# Reshaping an antibody against phosphoribosyl-ATP pyrophosphatase

A lone tyrosine sat at one end of this site, between a short loop and a helical surface rich in glutamate and lysine. It belonged to the target, phosphoribosyl-ATP pyrophosphatase from Alphaproteobacteria, an enzyme of histidine biosynthesis. The binder was an antibody Fv. Every structure here was modelled, and every verdict on binding came from computation, not measurement.

Target sequence: MNEQIIKDLFTILKQRKNTNEKQSYTSLLIKNPELLAKKIGEESSELIIDFIKNNKQGAIKESADLIYHILVVWISLGINPDEIWNELSSRKLKSGIEEKKNRGVK

Starting Fv: VH: EVQLVESGGGLVQPGGSLRLSCAASGYNISLYLMNWVRQAPGKGLEWMGWIFSFVNLTIYADSVKGRFTFSLDTSKSTAYLQMNSLRAEDTAVYYCARSRKKSGIAYWGQGTLVTVSS VL: DIQMTQSPSSLSASVGDRVTITCKASQNIYDNLAWYQQKPGKAPKALIYSASKLPSGVPYRFSGSGSGTDFTLTISSLQPEDFATYYCQQDLGLRETFGQGTKVEIK

Computed backbone of the complex, before any changes:
């Protein structure tokens, strides 16, 4: 259910890629990498501020804004969401194995 | 409380250089855009650009690109405006201005006057 | 760059009047529009952000409206302290621009 929301949003945003940038904010961001970088920086810094201040409602809003701009990055670079899920899944299994490894040196 | 205090303005000859300072307090200067805005006597506001150290990005207005440089010293919570090759038309009150969250400017300094004249 | 055109360039009004100032963008800026108030010899002061939102401490007689290319600042009942110059600003892109200003003078 929640994964489907992200997939649906990705599909909607991807369709806007070819829209005139004066007509679509998504297209504007895809065509202007520095603007996209600015927005990701802004959303990230605001999430940090909201977290430090224990502002739950702010953190929810900034998290949604940040996820939106991350999806635009994926679209801009031609990344499919499945590539992200595979990376996270690989780390989950590998992290468990890596955490059990001992160095023996110390 | 957020405060911005510009300093370093004064009289300078055409072709000269001057560095302005903007002392910022009450927030983390690295987490917000810092704008520079100027206003010539009797004229409107002119956006000069911004610096956003969080993403290592600096954007200049065409009117000052190549002559002016923005920088930050985060350990001193201070923004700098280096002005080179000054011209009479650069005479203005110079403001540093911190962005609102994601939109607009929330806080302005008091301004510092730069006069470029022989 | 996105040009911002304010109308009128100046106006005269009396205390208690309803004042309307417009700002037009040369292209769609969505709601990325701010308004500032500036009194002589003073720094600008934030008045409206995101086209219609009031910062804390701004009197409710100030309101902003519009989206896309046409925006309006309204002062519902002009007070003596409202005689000032008002600027709009677009902040959609990397390069931001101000309108040329609207001076509100006492009649």
């Amino acid at each position: 259910m929640n994964e489907q929301i992200i997939k649906d949003l990705f599909t909607i945003l991807k369709q806007r890629k070819n829209t005139n940038e004066k007509q679509s904010y998504t297209s504007l961001l895809i065509k202007n990498p520095e603007l996209l970088a600015k927005k990701i920086g802004e959303e990230s810094s605001e999430l940090i501020i909201d977290f430090i201040k224990n502002n739950k409602q702010g953190a929810i809003k900034e998290s949604a804004d940040l996820i939106y701009h991350i999806l635009v990055v994926w679209i801009s670079l031609g990344i499919n969401p499945d590539e992200i899920w595979n990376e996270l899944s690989s780390r989950k299994l590998k992290s468990g194995i890596e955490e059990k490894k001992n160095r023996g040196v110390k | 409380e957020v405060q911005l205090v510009e300093s370093g303005g004064g009289l300078v000859q055409p072709g000269g250089s001057l560095r302005l300072s903007c002392a910022a307090s009450g927030y983390n200067i690295s987490l917000y855009l810092m704008n520079w805005v100027r206003q010539a006597p009797g004229k409107g506001l002119e956006w000069m650009g911004w610096i956003f150290s969080f993403v290592n990005l600096t954007i200049y207005a065409d009117s000052v690109k190549g002559r002016f440089t923005f920088s930050l010293d985060t350990s001193k919570s201070t923004a700098y405006l280096q002005m080179n090759s000054l011209r009479a038309e650069d005479t203005a009150v110079y403001y540093c201005a911190r962005s609102r969250k994601k939109s607009g400017i929330a806080y302005w300094g008091q301004g510092t006057l730069v006069t470029v004249s022989s | 760059d996105i040009q911002m055109t304010q109308s009128p360039s100046s106006l005269s009004a009396s205390v208690g009047d309803r004042v309307t100032i417009t700002c037009k963008a040369s292209q769609n800026i969505y709601d990325n529009l701010a308004w500032y108030q500036q009194k002589p010899g003073k720094a600008p002061k934030a008045l409206i952000y995101s086209a219609s939102k009031l910062p804390s401490g701004v009197p409710y007689r100030f309101s902003g409206s519009g989206s896309g290319t046409d925006f309006t600042l309204t002062i519902s009942s002009l007070q003596p302290e409202d005689f000032a110059t008002y600027y709009c600003q677009q902040d959609l892109g990397l390069r931001e621009t101000f309108g040329q200003g609207t001076k509100v003078e006492i009649k």

Binder residues carry H: or L: for the heavy or light chain, target residues carry no prefix, and numbering is sequential along each chain. At the start, the light chain covered that tyrosine, Tyr25, while the heavy chain lay along the helix from Glu34 to Ile49.

## H:Leu33Ile and L:Tyr30Phe

H:Leu33 rested against Lys38 and Glu42, while L:Tyr30 touched Tyr25 and hydrogen-bonded to the backbone of Ser24 and Tyr25. On a quick pass, the pair seemed to help predicted binding, and both were carried forward. The isoleucine kept the same partners, and the phenylalanine lay along Gln23, Ser24 and Tyr25. Broader packing may have repaid the lost hydrogen bonding, but neither swap was tested alone.

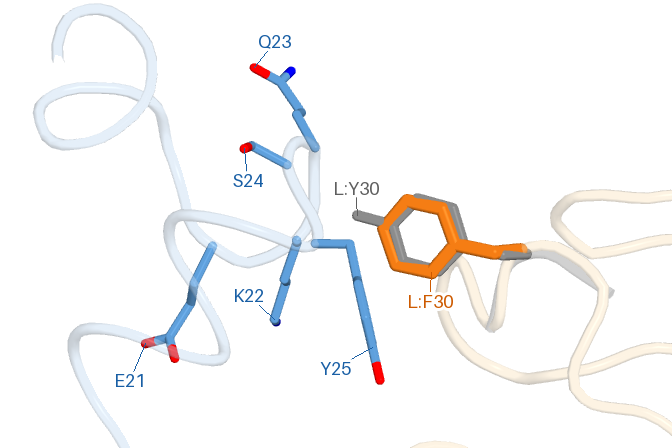
L:Tyr30Phe beside Glu21 through Tyr25, with the old side chain gray, the new one orange and target residues blue. Dashes in these pictures mark polar contacts in a single prediction; a bond that most other predictions lack is treated as absent in the text.

## L:Leu94Asp

L:Leu94, in CDR-L3, lay against Glu34, Leu35 and Lys38. With aspartate in place, the binder was predicted to underperform the best design so far. The new residue still touched Leu35 but brought its negative charge close to Glu34, so repulsion and lost packing probably both contributed.

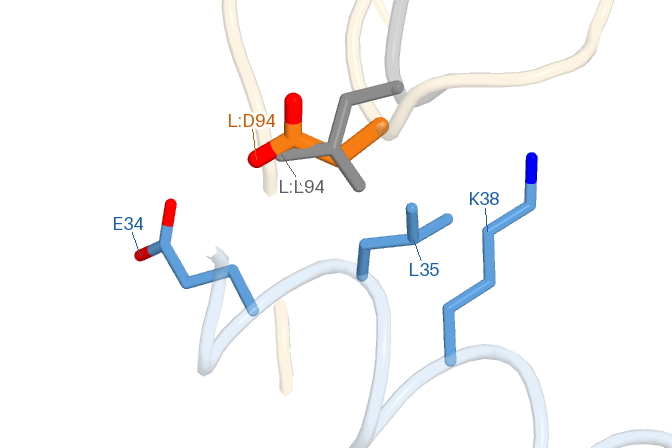
L:Leu94Asp with Glu34, Leu35 and Lys38.

## H:Ile33Val

H:Ile33, in CDR-H1, contacted Lys38 and Glu42. With valine, the binder appeared in the model to bind about as tightly, and isoleucine stayed. The shorter side chain reached only Glu42, suggesting that this position's contact with Lys38 was dispensable.

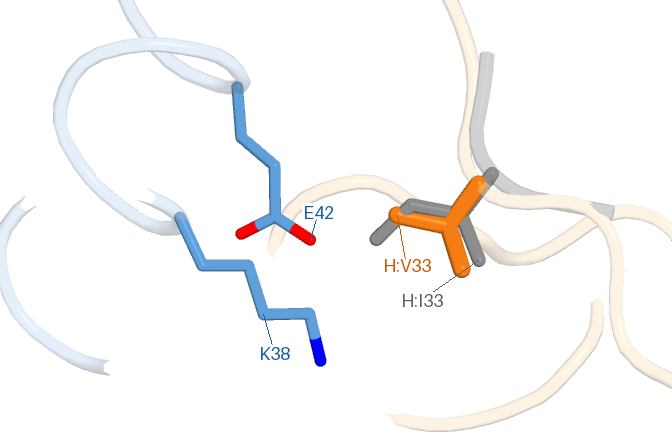
H:Ile33Val with Lys38 and Glu42.

## H:Leu57Arg and L:Gly93Ala

H:Leu57 leaned on Glu34, and the backbone of L:Gly93 hydrogen-bonded to Lys38. Compared with the best design so far, the pair was predicted to reduce affinity. The arginine formed a salt bridge with Glu34, while the alanine made no lasting contact. An exposed ion pair may have been poor compensation for the lost packing and hydrogen bond, though either swap could have been responsible.

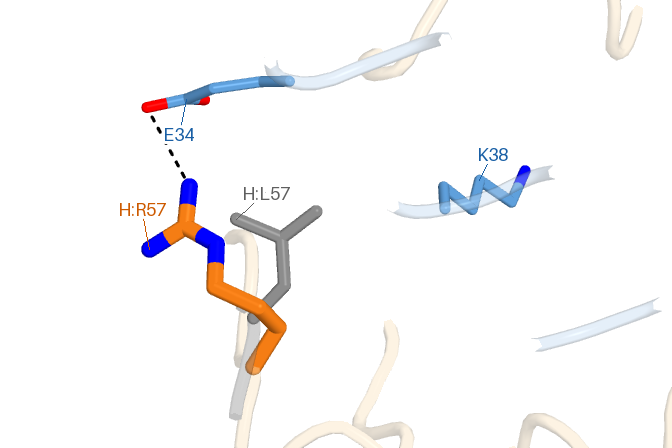
H:Leu57Arg with Glu34 and Lys38.

## H:Tyr32Lys

H:Tyr32, in CDR-H1, sat against Ile49. Owing to this swap, the modelled complex strengthened, and the lysine was retained. It formed a salt bridge with Glu46, and H:Lys101 regained an earlier one with Glu62. Positive charge probably suited this acidic stretch better than an aromatic ring did.

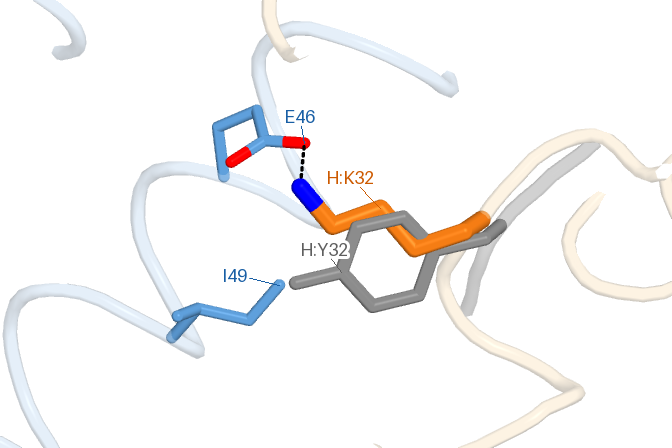
H:Tyr32Lys with Glu46 and Ile49.

## H:Leu31Arg and L:Phe30Asn

H:Leu31 packed against Ser45 and Ile49, with a backbone hydrogen bond to Ser45, while L:Phe30 covered Gln23 through Tyr25. For this pair, predicted binding was far lower. The arginine kept only the backbone bond, the asparagine merely grazed Tyr25, and L:Asn28 lost its hydrogen bond to Lys22. Stripping nonpolar packing from both ends of the site was the likely cause.

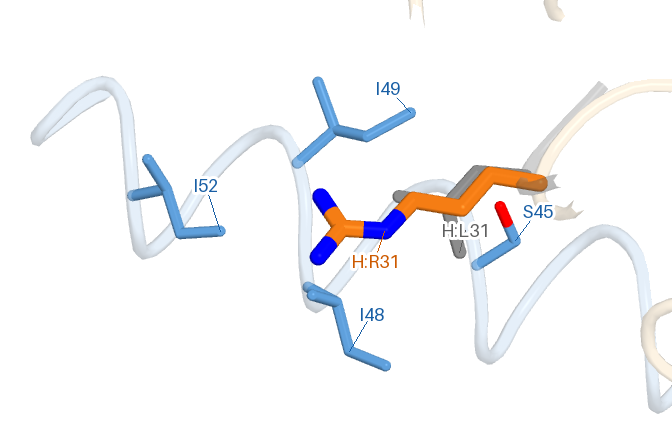
H:Leu31Arg with Ser45, Ile48, Ile49 and Ile52.

## H:Phe54Gln and H:Lys102His

H:Phe54 spanned Gly41, Ser44, Ser45 and Ile48, and H:Lys102 formed salt bridges with Glu43, Glu62 and Asp65. At first pass, the pair looked neutral for predicted binding and was not kept. The glutamine touched only Gly41, and the histidine brushed Lys39, Glu62 and Asp65. The contacts did not explain why so much could be lost so cheaply.

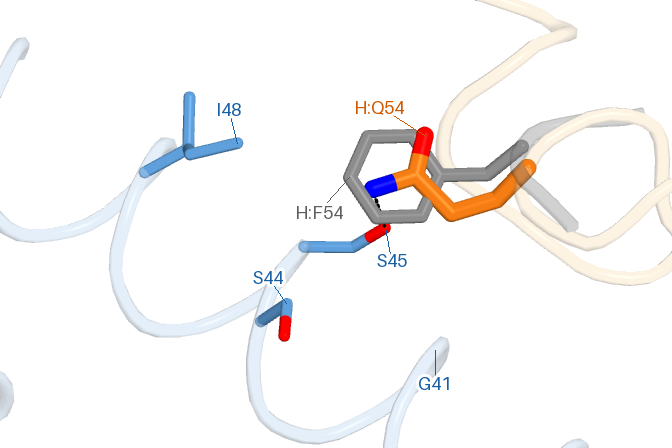
H:Phe54Gln with Gly41, Ser44, Ser45 and Ile48.

## H:Phe54Gln and L:Asn28Ser

The same swap of the helix-facing phenylalanine came with one at L:Asn28, which hydrogen-bonded to the Lys22 backbone. With both in place, the binder was predicted to match the best design so far, which stood. Glutamine again reached only Gly41, and serine scarcely met Lys22. That hydrogen bond, at the rim of the site, seemed to matter little.

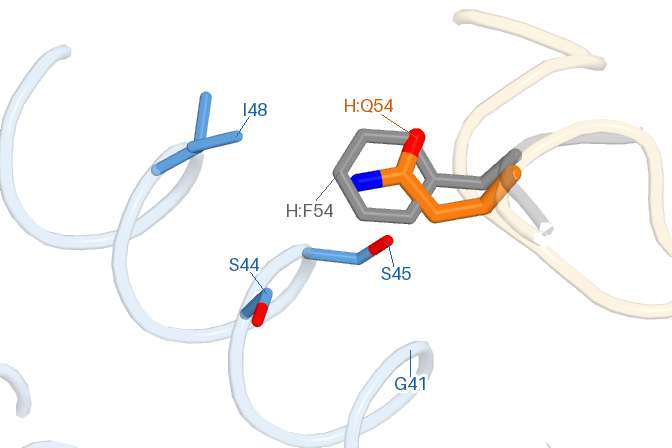
H:Phe54Gln against Gly41, Ser44, Ser45 and Ile48.

## L:Glu96Leu

L:Glu96 had formed a salt bridge with Lys38 at the start but by now only skimmed it. With leucine, the binder was expected to bind about as tightly, and glutamate remained. The leucine found no stable partner, so little was apparently lost or gained.

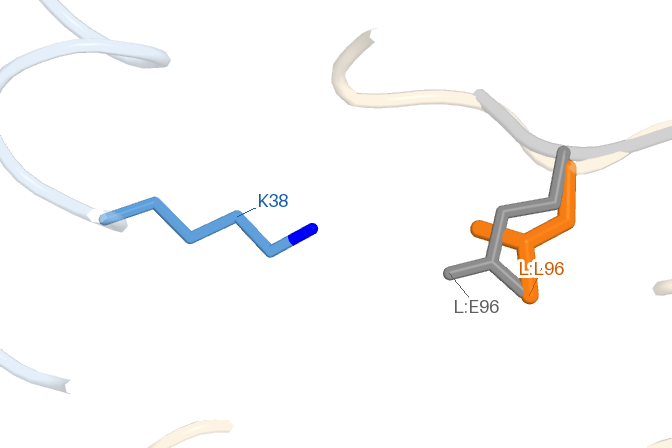
L:Glu96Leu with Lys38.

## L:Asn32Phe and L:Gly93Leu

L:Asn32 had no persistent target contact, and L:Gly93 now only brushed Leu35 and Lys38. Together, the swaps were predicted to enhance affinity, and both joined the best design so far. The phenylalanine packed against Tyr25 and the leucine against Leu28. Two underused positions now covered a hydrophobic patch, a plausible source of the gain, although their shares could not be separated.

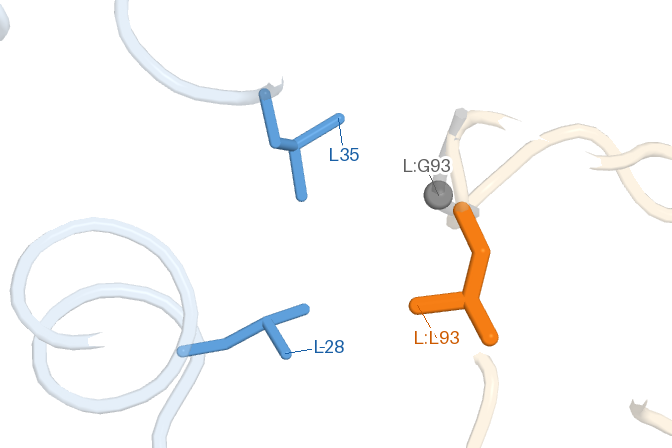
L:Gly93Leu with Leu28 and Leu35.

## H:Phe52Ile

H:Phe52, in CDR-H2, lay over Gly41 and Glu42. With this swap, the modelled complex weakened sharply. Isoleucine made no sustained contact, and H:Leu31 lost its hydrogen bond to Ser45. Glycine leaves a flat opening on a helix, which a ring could probably cover where a shorter, branched side chain could not.

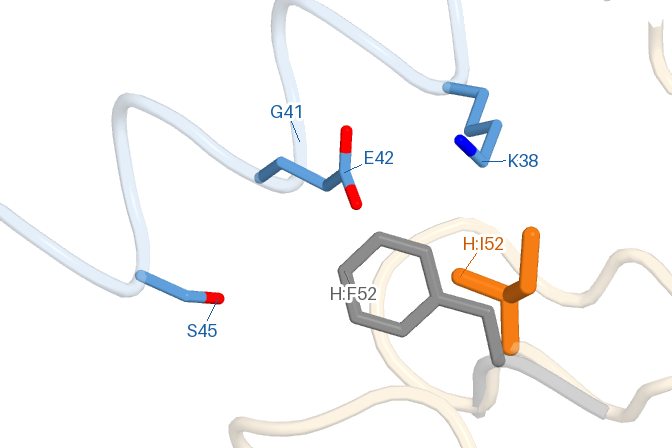
H:Phe52Ile with Lys38, Gly41, Glu42 and Ser45.

## L:Leu94Val

L:Leu94 still contacted Glu34, Leu35 and Lys38. For valine, predicted binding was steady, and leucine stayed. Valine let go of Lys38 but kept the other two. Set beside the aspartate variant, this suggested that nonpolar character mattered more here than length.

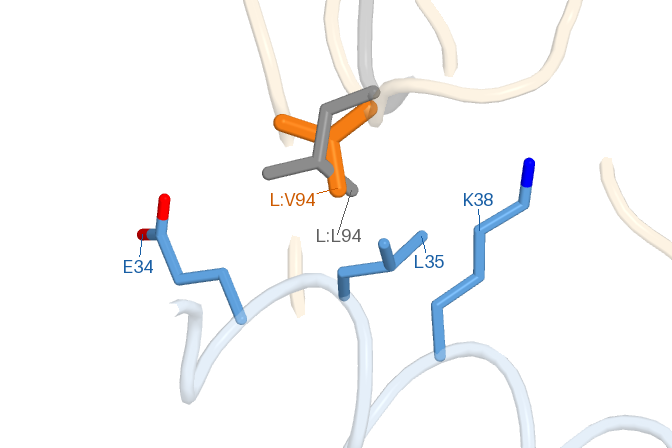
L:Leu94Val with Glu34, Leu35 and Lys38.

## H:Phe54Val

Here H:Phe54, stretching from Gly41 to Ile48, was changed alone. On a quick look, the swap seemed neutral for predicted binding and was not adopted. Valine touched only Gly41, as glutamine had. Despite its broad footprint, this ring apparently contributed little.

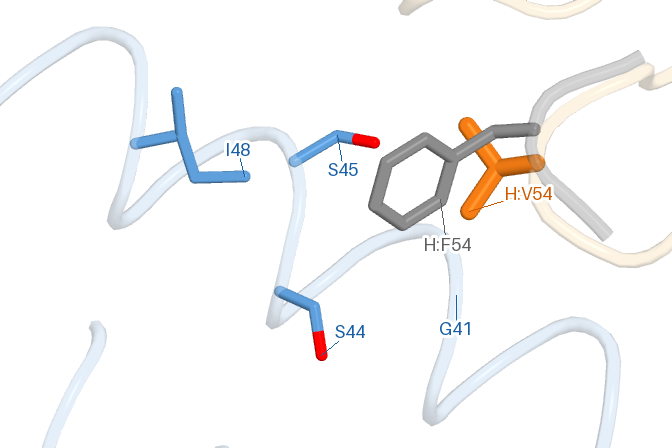
H:Phe54Val with Gly41, Ser44, Ser45 and Ile48.

## L:Phe32Tyr

L:Phe32, in CDR-L1, rested against Tyr25. With tyrosine in place, the binder was predicted to equal the best design so far, so phenylalanine remained. The tyrosine kept the packing and added a hydrogen bond to Tyr25, which may only have repaid the cost of taking the hydroxyl out of water.

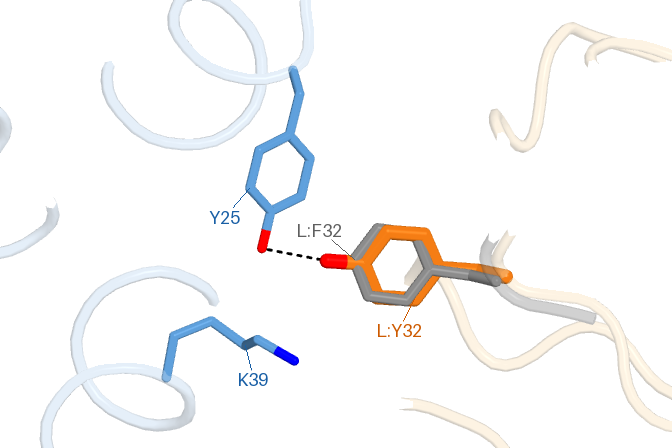
L:Phe32Tyr with Tyr25 and Lys39.

## L:Leu92Phe

L:Leu92, in CDR-L3, nestled against Tyr25 and Leu28. With phenylalanine, the modelled binder appeared to bind less tightly. The partners were unchanged, so the contacts offered no explanation, though a rigid ring may have fitted the space less well.

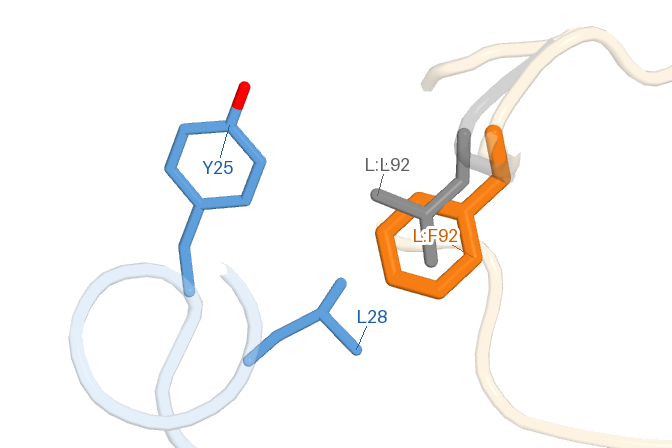
L:Leu92Phe with Tyr25 and Leu28.

## H:Trp50Glu and H:Phe52Arg

H:Trp50 lay against Lys38, beside H:Phe52 on Gly41 and Glu42. The pair was predicted to reduce affinity greatly. The glutamate formed a salt bridge with Lys38, and the arginine left its predecessor's partners to lie against that same lysine. H:Phe54 also lost Ile48, and H:Leu57 lost Glu34. Removing both rings probably unseated CDR-H2.

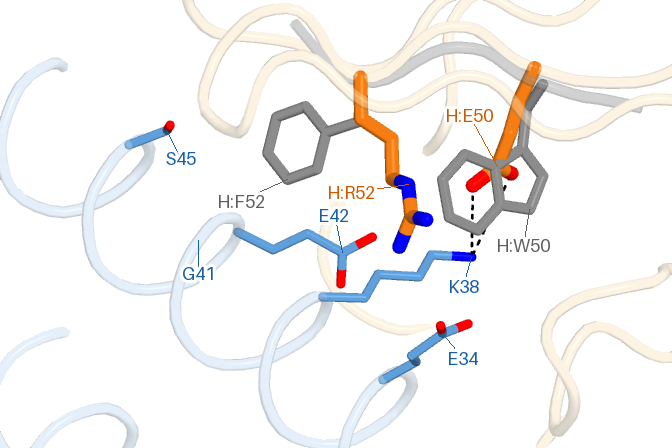
H:Trp50Glu and H:Phe52Arg with Glu34, Lys38, Gly41, Glu42 and Ser45.

## H:Trp50Asp and H:Val55His

H:Trp50 packed against Lys38, while H:Val55 only grazed Ala37 and Gly41. Owing to these swaps, the modelled complex became much weaker. The aspartate paired with Lys38, and the histidine touched Gly41 and hydrogen-bonded to its backbone. However, H:Leu31 lost its hydrogen bond to Ser45, H:Phe54 lost its packing there, and H:Leu57 left Glu34. Both variants lacking the tryptophan fared badly, hinting that a salt bridge could not replace its bulk, though it was never changed alone.

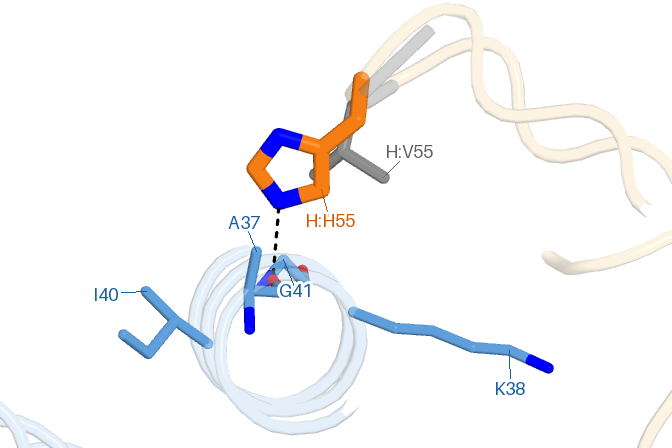
H:Val55His with Ala37, Lys38, Ile40 and Gly41.

## L:Phe30Arg and L:Leu92Tyr

L:Phe30 covered Gln23 through Tyr25, and L:Leu92 touched Tyr25 and Leu28. For this pair, computed binding was lower. The arginine reached only Tyr25, while the tyrosine kept both of the leucine's partners. A ring in place of L:Leu92 had already been unfavorable alone, so the arginine's share was uncertain.

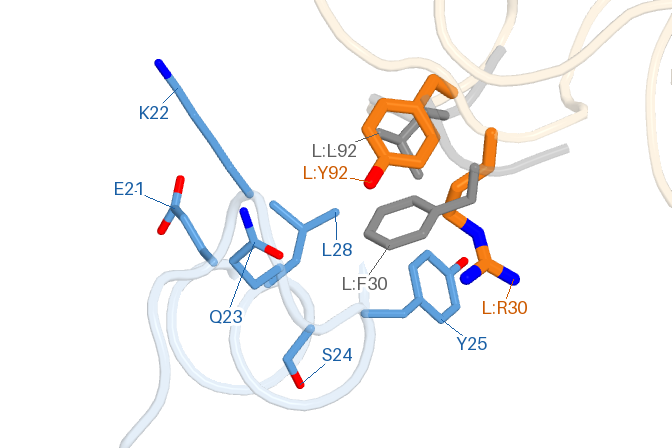
L:Phe30Arg and L:Leu92Tyr with Glu21 through Tyr25 and Leu28.

## The resulting design

The best design overall carried H:Tyr32Lys, H:Leu33Ile, L:Tyr30Phe, L:Asn32Phe and L:Gly93Leu. It was predicted to bind far better than the starting Fv, with a confidently modelled interface.

Final Fv: VH: EVQLVESGGGLVQPGGSLRLSCAASGYNISLKIMNWVRQAPGKGLEWMGWIFSFVNLTIYADSVKGRFTFSLDTSKSTAYLQMNSLRAEDTAVYYCARSRKKSGIAYWGQGTLVTVSS VL: DIQMTQSPSSLSASVGDRVTITCKASQNIFDFLAWYQQKPGKAPKALIYSASKLPSGVPYRFSGSGSGTDFTLTISSLQPEDFATYYCQQDLLLRETFGQGTKVEIK

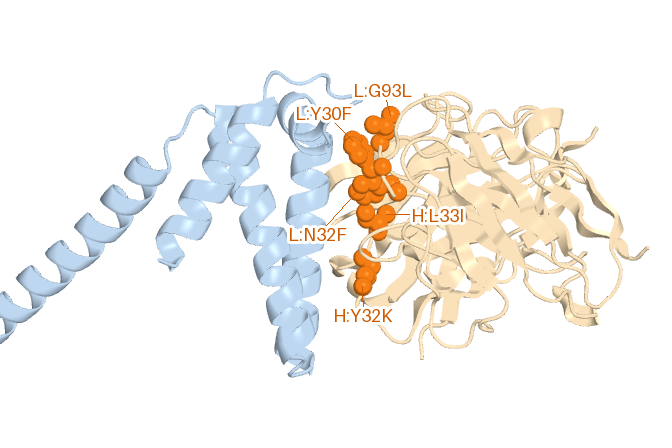
The whole final complex, with the target pale blue, the binder pale orange and side chains that differ from the start as orange spheres.

## What this target wants

The predictions favored nonpolar cover around Tyr25 and Leu28: phenylalanine at L:30, phenylalanine or tyrosine at L:32, and leucine at L:92 and L:93. Beside Glu34 and Leu35, L:94 accepted leucine or valine. Along the helix, the clearest need was the ring of H:Phe52 over Gly41. Paired swaps also supported keeping H:Trp50 against Lys38 and H:Leu31 against Ile49. Added charge paid off at H:32, where lysine met Glu46.

The models were tolerant of the swaps tried at H:54, H:102, L:28 and L:96, and of valine at H:33. They argued against an acid at L:94, a ring at L:92, and trading the aromatic core of CDR-H2 for charged side chains, even when a new salt bridge formed.